Designing a nanobody against ketosteroid isomerase, one substitution at a time

The target is a ketosteroid isomerase from Actinomycetota, a member of an enzyme family known for shifting a double bond within steroid molecules. The binder is a nanobody, whose three CDR loops supply most of the contacts. The site is a chemical patchwork. A target helix offers R9, D10, N13 and R14, so positive, negative and polar groups sit side by side. Nearby loops add H15, P58, D59 and F60, and neighbouring strands contribute A61, D63, R79 and T81 along with greasy L89. A binder side chain that pleases one of these residues can easily offend the next. The problem is to match charge with opposite charge and still fill the space between.

Everything below is computed: a structure prediction model supplies both the poses and the verdicts, and no assay has tested any of them. Each mutant is compared with the reference, meaning the best design so far. Residues are numbered sequentially along each chain, not by an antibody scheme.

Target sequence: MMTALTRLRDAMNRHDIDALLECFHEDYRSEQPAHPGRGFGGRDQVRTNWSAIFSGVPDFAADLVRHCQDEGEGWSEWRWTGTRRDGSLLDMAGVIIVGVRDGRISWGRLYLEPVEAPEETIDEAVQRMTGDAPGRSAPTR

Starting nanobody, the first reference: QVQLQESGGGLVQAGGSLRLSCAASGNIDDVLRYGWYRQAPGKEREFVAAIDDDGYTVYADSVKGRFTISRDNAKNTVYLQMNSLKPEDTAVYYCASAYLTYWGQGTQVTVSS

Structure prediction before any mutation:
């Protein structure tokens, strides 16, 4: 089944700028709530952004891991990969939420972040979040 | 787990042709694409070509018109046909898949002038 999100994935993987722009309305608004300075409006910026991505990451690939879409909204999980021209790895994972109007994306909220090396465990992450020292035993009464 | 094994490299004169093969095995139900990459001595590894599961292809500008990527799904094998080879194509060629997590060992291609 073709959805706005599956059309977007296909355009991303084909590096097809024109097909990618057709996935969006002219008044498209983008937000990245964890990085609020990255917001923008309009398809001109979409063209600028993705032209730079395809040029700088010529093997860019987007895996649409899963998604669901009704007539007004889509929720999607992604993995974006590629090799930058300096040889370093692009590896991003996260969620994109979209508003859909007349089969095209009218707004997007992006929560994609770099995939880190797998050295941190969940216990370590919680300790960093809370400030607790690892492995502390209960005090003697 | 995916295992990738390249073959078909060798020494060839400029203007010649080679065909590289990448045999894939293991857990290869693949929503991602296979790619060929290369690394020349003293240079960064660079993208060459990729093919996705519906046959769409992408090429680096330096190889467009000279190289052709293809796949045989029945054999789980990806090919790189390299024509009109130049000395600057000299490199170790690698096959990669699955978020660029799985890589082959590489096959040497040497193009003499």
């Amino acid at each position: 089944m073709m959805t706005a999100l599956t059309r977007l994935r296909d355009a991303m993987n084909r590096h097809d700028i024109d097909a990618l722009l057709e996935c969006f309305h002219e008044d498209y608004r983008s937000e990245q709530p964890a990085h609020p300075g990255r917001g923008f409006g309009g398809r001109d910026q979409v063209r600028t952004n993705w032209s730079a991505i395809f040029s700088g990451v010529p093997d860019f690939a987007a895996d649409l891991v899963r998604h669901c879409q009704d007539e007004g909204e889509g929720w999607s999980e992604w993995r974006w990969t590629g090799t930058r021209r300096d040889g370093s790895l692009l590896d991003m994972a996260g969620v994109i939420i979209v508003g859909v109007r007349d089969g095209r994306i009218s707004w997007g909220r992006l929560y994609l972040e770099p995939v880190e090396a797998p050295e941190e465990t969940i216990d370590e992450a919680v300790q960093r979040m809370t400030g607790d020292a690892p492995g502390r035993s209960a005090p003697t009464r | 787990q995916v295992q990738l094994q390249e073959s078909g490299g060798g020494l060839v004169q400029a203007g010649g042709s080679l065909r590289l093969s990448c045999a894939a095995s293991g857990n290869i139900d693949d929503v991602l694409r296979y790619g060929w990459y290369r690394q020349a001595p003293g240079k960064e590894r660079e993208f060459v070509a990729a093919i996705d599961d519906d046959g769409y292809t992408v090429y680096a500008d330096s190889v467009k018109g000279r190289f052709t990527i293809s796949r045989d799904n029945a054999k789980n094998t990806v090919y790189l046909q390299m024509n009109s080879l130049k000395p600057e194509d000299t490199a170790v060629y690698y096959c990669a898949s699955a978020y660029l997590t799985y890589w082959g060992q590489g096959t040497q291609v040497t193009v003499s002038s």

1. What happens if R33 in CDR1 becomes tyrosine, R33Y? Result: predicted affinity falls, and the reference stays as it is. In the reference, R33 hydrogen-bonds to the backbone of target F60 and packs against target A61. The mutant has no pose reliable enough to show what Y33 does instead. A likely reason is that tyrosine, lacking arginine's long, charged side chain, cannot replace both contacts.

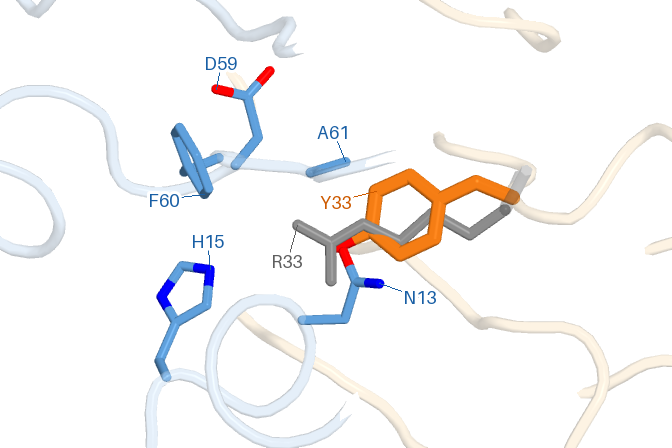
Close-up of R33Y near target residues N13, H15, D59, F60 and A61, with the old side chain in gray, the new one in orange and the target in blue. In every panel, a dashed line is a polar contact in that particular model; only those that persist from model to model count as bonds in the text.

2. Can two arginines be introduced together, V31R in CDR1 plus Y99R in CDR3? Result: the pair is predicted to be beneficial, and this mutant becomes the reference. Position 31 has no steady target contact before or after. At position 99, tyrosine's hydrogen bond to target D63 gives way to a salt bridge from R99, which still packs on target R79 and T81. The opposite charge of D63 probably favors arginine, although R79 places a like charge nearby. A hydrogen bond from the binder's Y56 to the backbone of target R14 disappears. Since the substitutions arrive together, neither can claim the gain alone.

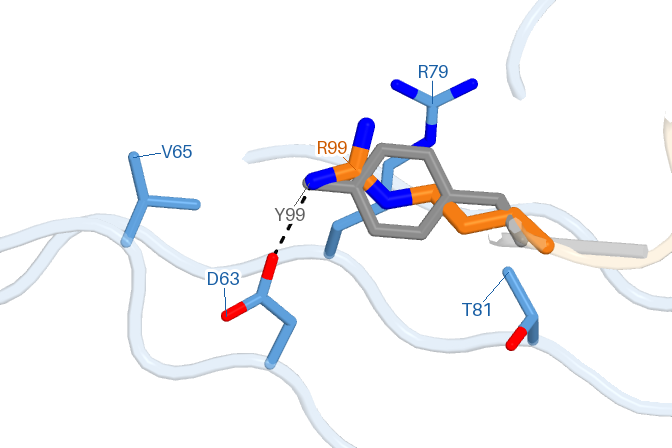
Close-up of Y99R near target residues D63, V65, R79 and T81.

3. What does a smaller polar side chain do in CDR2, with Y56N? Result: predicted affinity rises, and the mutant is carried forward as the reference. Y56 hydrogen-bonds to target R14 and packs on it. N56 hydrogen-bonds to both D10 and R14 and also packs on N13, so its compact amide seems to suit this polar stretch of helix. The surroundings change too: the binder's D52 now hydrogen-bonds to target N13, though close to the like charge of D10, and its D54 forms a salt bridge with target R9. Contacts from the binder's E44 to D86 and from its L100 to G82 are lost.

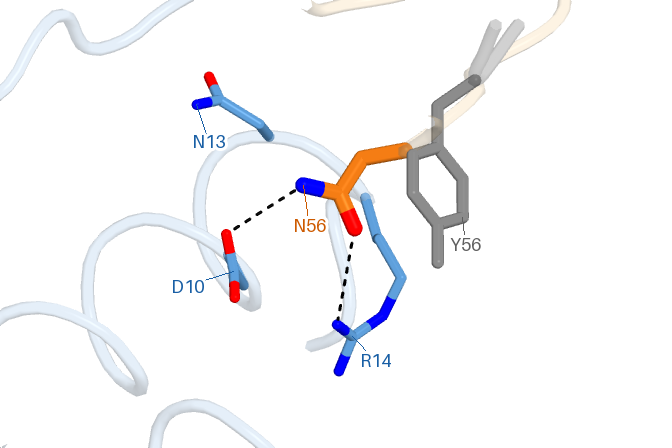
Close-up of Y56N near target residues D10, N13 and R14.

4. Does CDR2 position 52 need its acid, or will D52T do? Result: the substitution is predicted to be strongly deleterious, so the reference is unchanged. D52 hydrogen-bonds to target N13 while sitting near the negative charge of D10. One might expect an uncharged threonine to ease that repulsion, but the mutant yields no dependable pose. Perhaps the shorter threonine cannot keep the N13 contact, which would then matter more than the nearby like charge.

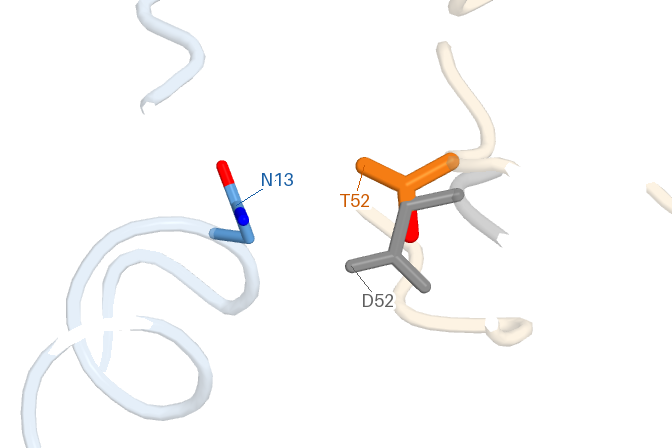
Close-up of D52T near target residue N13.

5. Can the tip of CDR3 be trimmed with R99T plus L100V? Result: predicted affinity falls sharply, and the reference is kept. R99 holds a salt bridge with target D63 and packs on R79 and T81, while L100 makes only light contact with D59, G82, T83 and L89. No trustworthy pose emerges for the mutant. Threonine has no charge to offer D63, which may explain much of the loss, but the double change cannot separate the two positions.

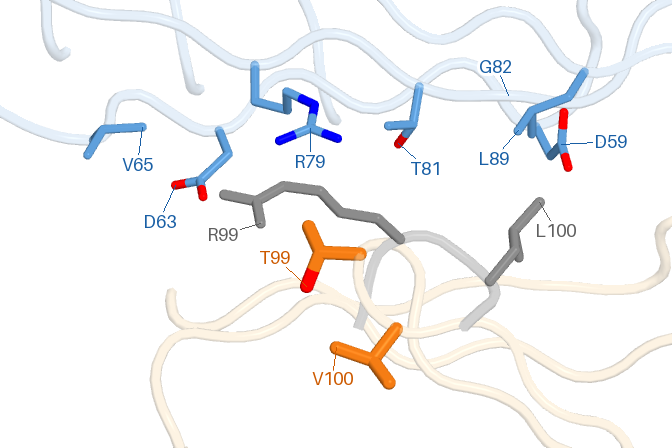
Close-up of R99T plus L100V, laid onto the earlier design's pose, near target residues D59, D63, V65, R79, T81, G82 and L89.

6. How much does CDR2 position 57 care about its side chain, judging by T57A? Result: the substitution is predicted to be neutral, and the reference remains in place. T57 only grazes target N13 and R14, and A57 does the same. With so little contact at stake, removing threonine's hydroxyl probably costs nothing that matters.

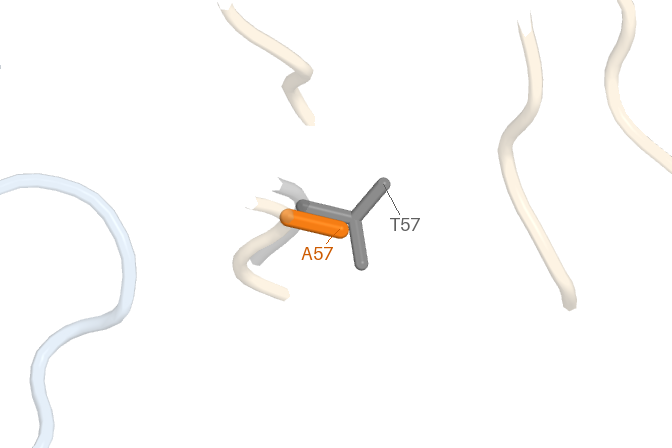
Close-up of T57A, with no target residue near enough to be drawn.

7. Is any positive charge enough at CDR3 position 99, as R99K would test? Result: predicted affinity drops by a large margin, and the reference stands. R99 pairs with target D63 and packs on R79 and T81; for K99 there is no reliable pose to compare. Lysine keeps the positive charge, so charge alone does not appear to suffice. Arginine's broader, flatter head group may be what lets it pair and pack at once.

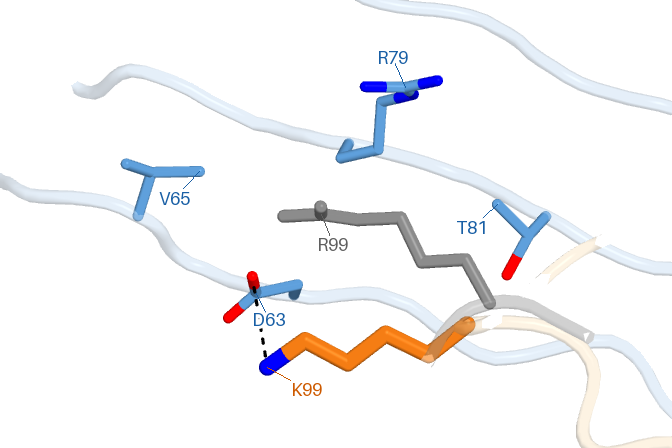
Close-up of R99K near target residues D63, V65, R79 and T81.

8. What if position 57 in CDR2 gets a longer polar side chain, T57Q? Result: the substitution is predicted to be beneficial, and the mutant becomes the reference. The contacts do not explain why. Like threonine before it, Q57 merely brushes target N13 and R14, and no other contact is seen to change.

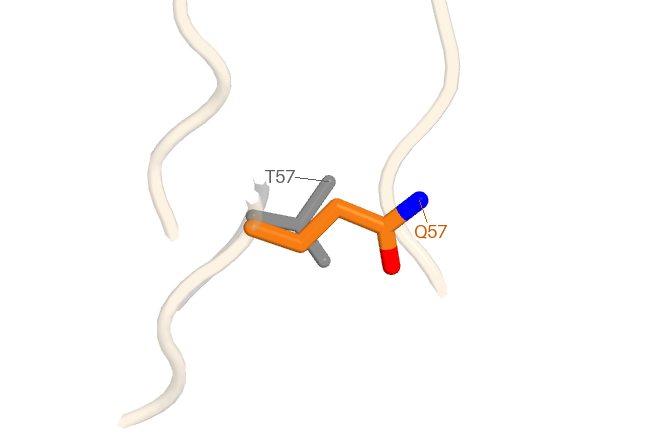
Close-up of T57Q, with no target residue near enough to be drawn.

9. Can neighbouring CDR2 positions take a large aromatic and a polar group, Q57W plus V58Q? Result: predicted affinity falls, so the reference is retained. W57 loses the light touch that Q57 has on target N13 and R14. Q58 keeps V58's packing on target H15 and adds a hydrogen bond to it. Elsewhere, D52 loses its hydrogen bond to N13 and D54 its salt bridge with R9, while the binder's E44 and L100 regain contact with D86 and G82. Those lost polar contacts plausibly outweigh the gains, but the pair does not reveal which substitution is to blame.

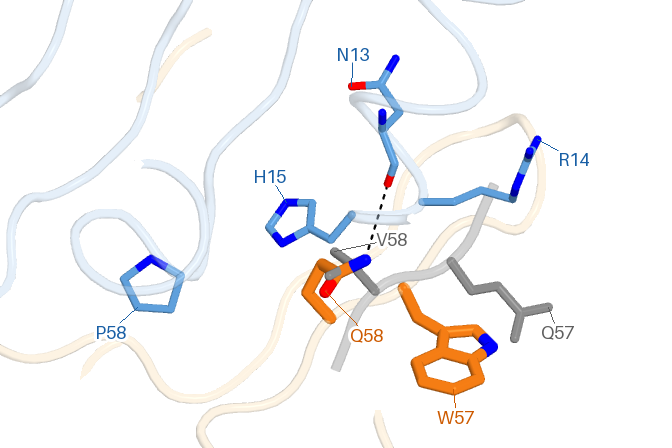
Close-up of V58Q plus Q57W near target residues N13, R14, H15 and P58.

10. How does CDR2 respond to D54A plus N56Y? Result: the pair is predicted to be deleterious, and the reference does not move. D54 forms a salt bridge with target R9, with D10's like charge close by; A54 has no steady contact. N56 touches D10, N13 and R14, whereas Y56 is left with R14 alone. The whole pose shifts as well, costing D52 its hydrogen bond to N13 and bringing E44 and L100 back against D86 and G82. Lost polar contacts are a reasonable explanation, shared between two substitutions that this mutant cannot separate.

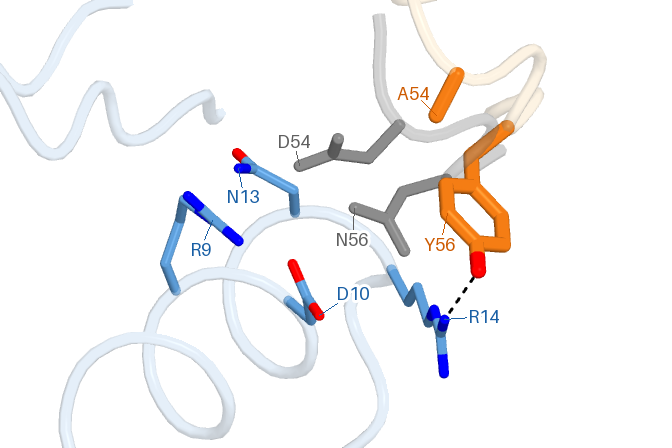
Close-up of N56Y plus D54A near target residues R9, D10, N13 and R14.

11. Does the leucine at CDR3 position 100 earn its place, or is L100A enough? Result: predicted affinity declines, leaving the reference as it was. L100 lightly touches target D59, T83 and L89, and A100 has no steady contact. Alanine is probably too small to reach this partly greasy spot.

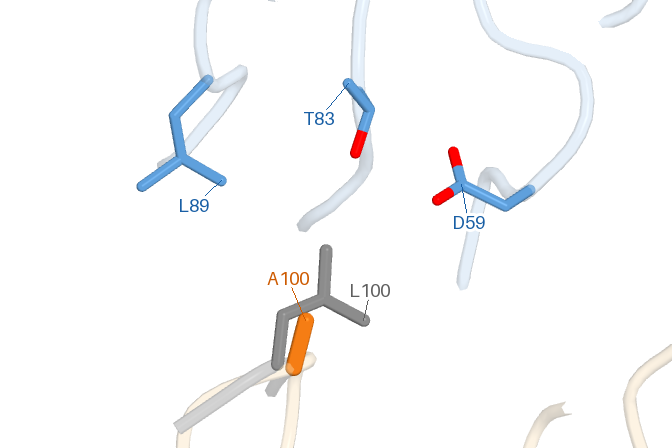
Close-up of L100A near target residues D59, T83 and L89.

12. Would a purely greasy side chain serve at CDR1 position 33, with R33L? Result: the substitution is predicted to be strongly deleterious, and the reference holds. In this reference, R33 hydrogen-bonds to the backbone of target D59 and packs on A61. L33 keeps the packing but loses the hydrogen bond, which a leucine side chain cannot make. That polar contact seems the likeliest source of the loss.

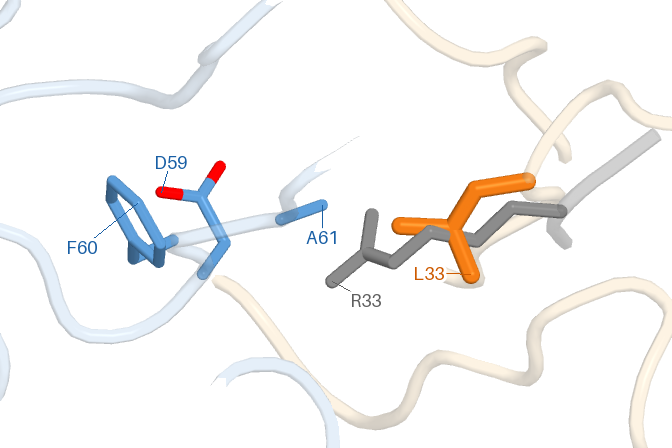
Close-up of R33L near target residues D59, F60 and A61.

13. Can CDR2 position 54 trade its acid for an aromatic ring, D54Y? Result: predicted affinity rises by a large margin, and the mutant takes over as the reference. D54 has a salt bridge with target R9 but lies close to the like charge of D10. Y54 gives up the salt bridge and packs on R9 instead. An aromatic ring can stack favorably against arginine, which may repay the lost charge pairing without setting an acid beside D10.

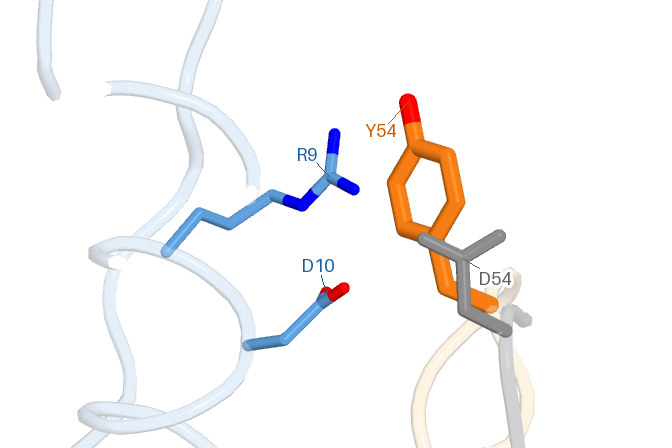
Close-up of D54Y near target residues R9 and D10.

14. Is it the ring or simply the greasiness that counts at position 54, as Y54L asks? Result: the substitution is predicted to be deleterious, so Y54 stays in the reference. Y54 packs on target R9, while L54 only skims R9 and D10. Leucine is hydrophobic but has no aromatic face to offer arginine, which fits the weaker contact.

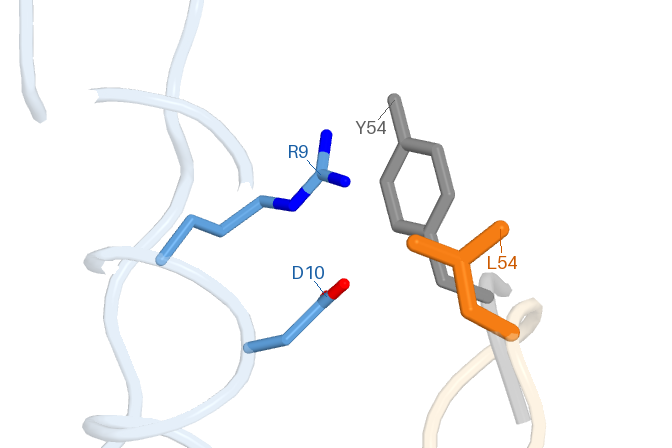
Close-up of Y54L near target residues R9 and D10.

15. Could another aromatic help at CDR2 position 58, V58Y? Result: predicted affinity falls steeply, and the reference is again unchanged. V58 packs on target R14 and H15. The mutant gives no dependable pose, so the fate of that packing is unknown. Tyrosine's extra bulk may simply not fit where valine does.

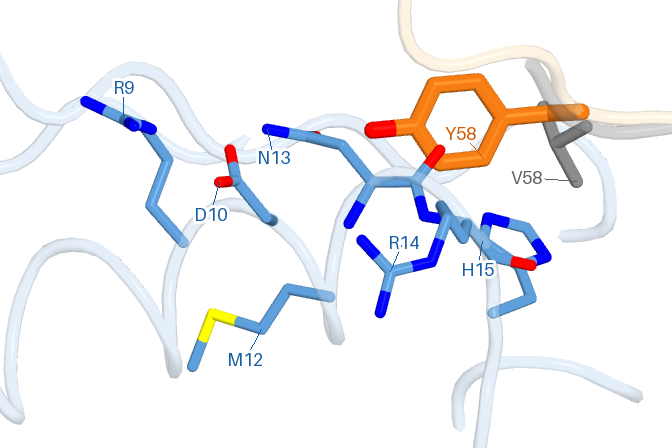
Close-up of V58Y, laid onto the earlier design's pose, near target residues R9, D10, M12, N13, R14 and H15.

The best design overall is therefore the D54Y mutant, which also carries V31R, Y99R, Y56N and T57Q. It is predicted to bind far better than the starting nanobody.

Final nanobody: QVQLQESGGGLVQAGGSLRLSCAASGNIDDRLRYGWYRQAPGKEREFVAAIDDYGNQVYADSVKGRFTISRDNAKNTVYLQMNSLKPEDTAVYYCASARLTYWGQGTQVTVSS

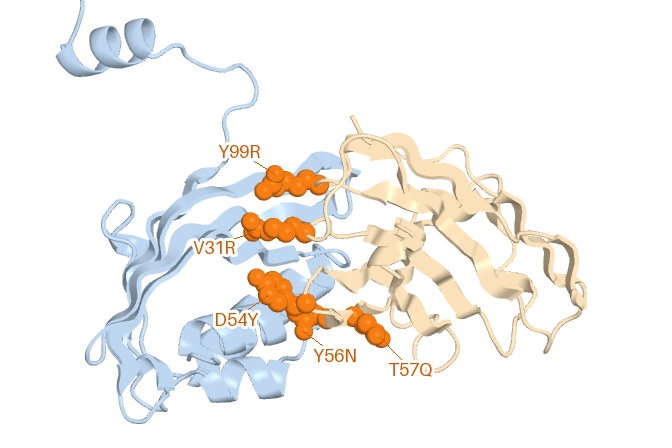
The whole final complex, with the target in pale blue, the binder in pale orange and the side chains that differ from the start as orange spheres.

What does this target want from a binder? The predictions favor arginine at position 33, beside D59, F60 and A61, where neither tyrosine nor leucine substitutes well. They favor arginine again at 99, facing D63, R79 and T81. Lysine fails there on its own, while the evidence against threonine and for arginine over tyrosine comes from paired changes.

Along the target's helix, the modelled interface calls for an acid at 52 to meet N13, an aromatic at 54 to lie against R9, and a compact amide at 56 to reach D10, N13 and R14. Position 58 suits a modest hydrophobic such as valine against R14 and H15; tyrosine is best avoided, and glutamine is unproven because it was tried only alongside Q57W. Position 57 is more forgiving, with glutamine preferred for reasons the contacts leave open. At 100, leucine is favored over alanine. The framework residues Y37 and F47 also pack around P58 and D59, but no mutant tests them.

The broader lesson is that matching charge is only a start here. The predictions reward side chains whose shape suits the site as well, and they penalize swaps that keep one property, such as lysine's charge or leucine's greasiness, while losing the rest.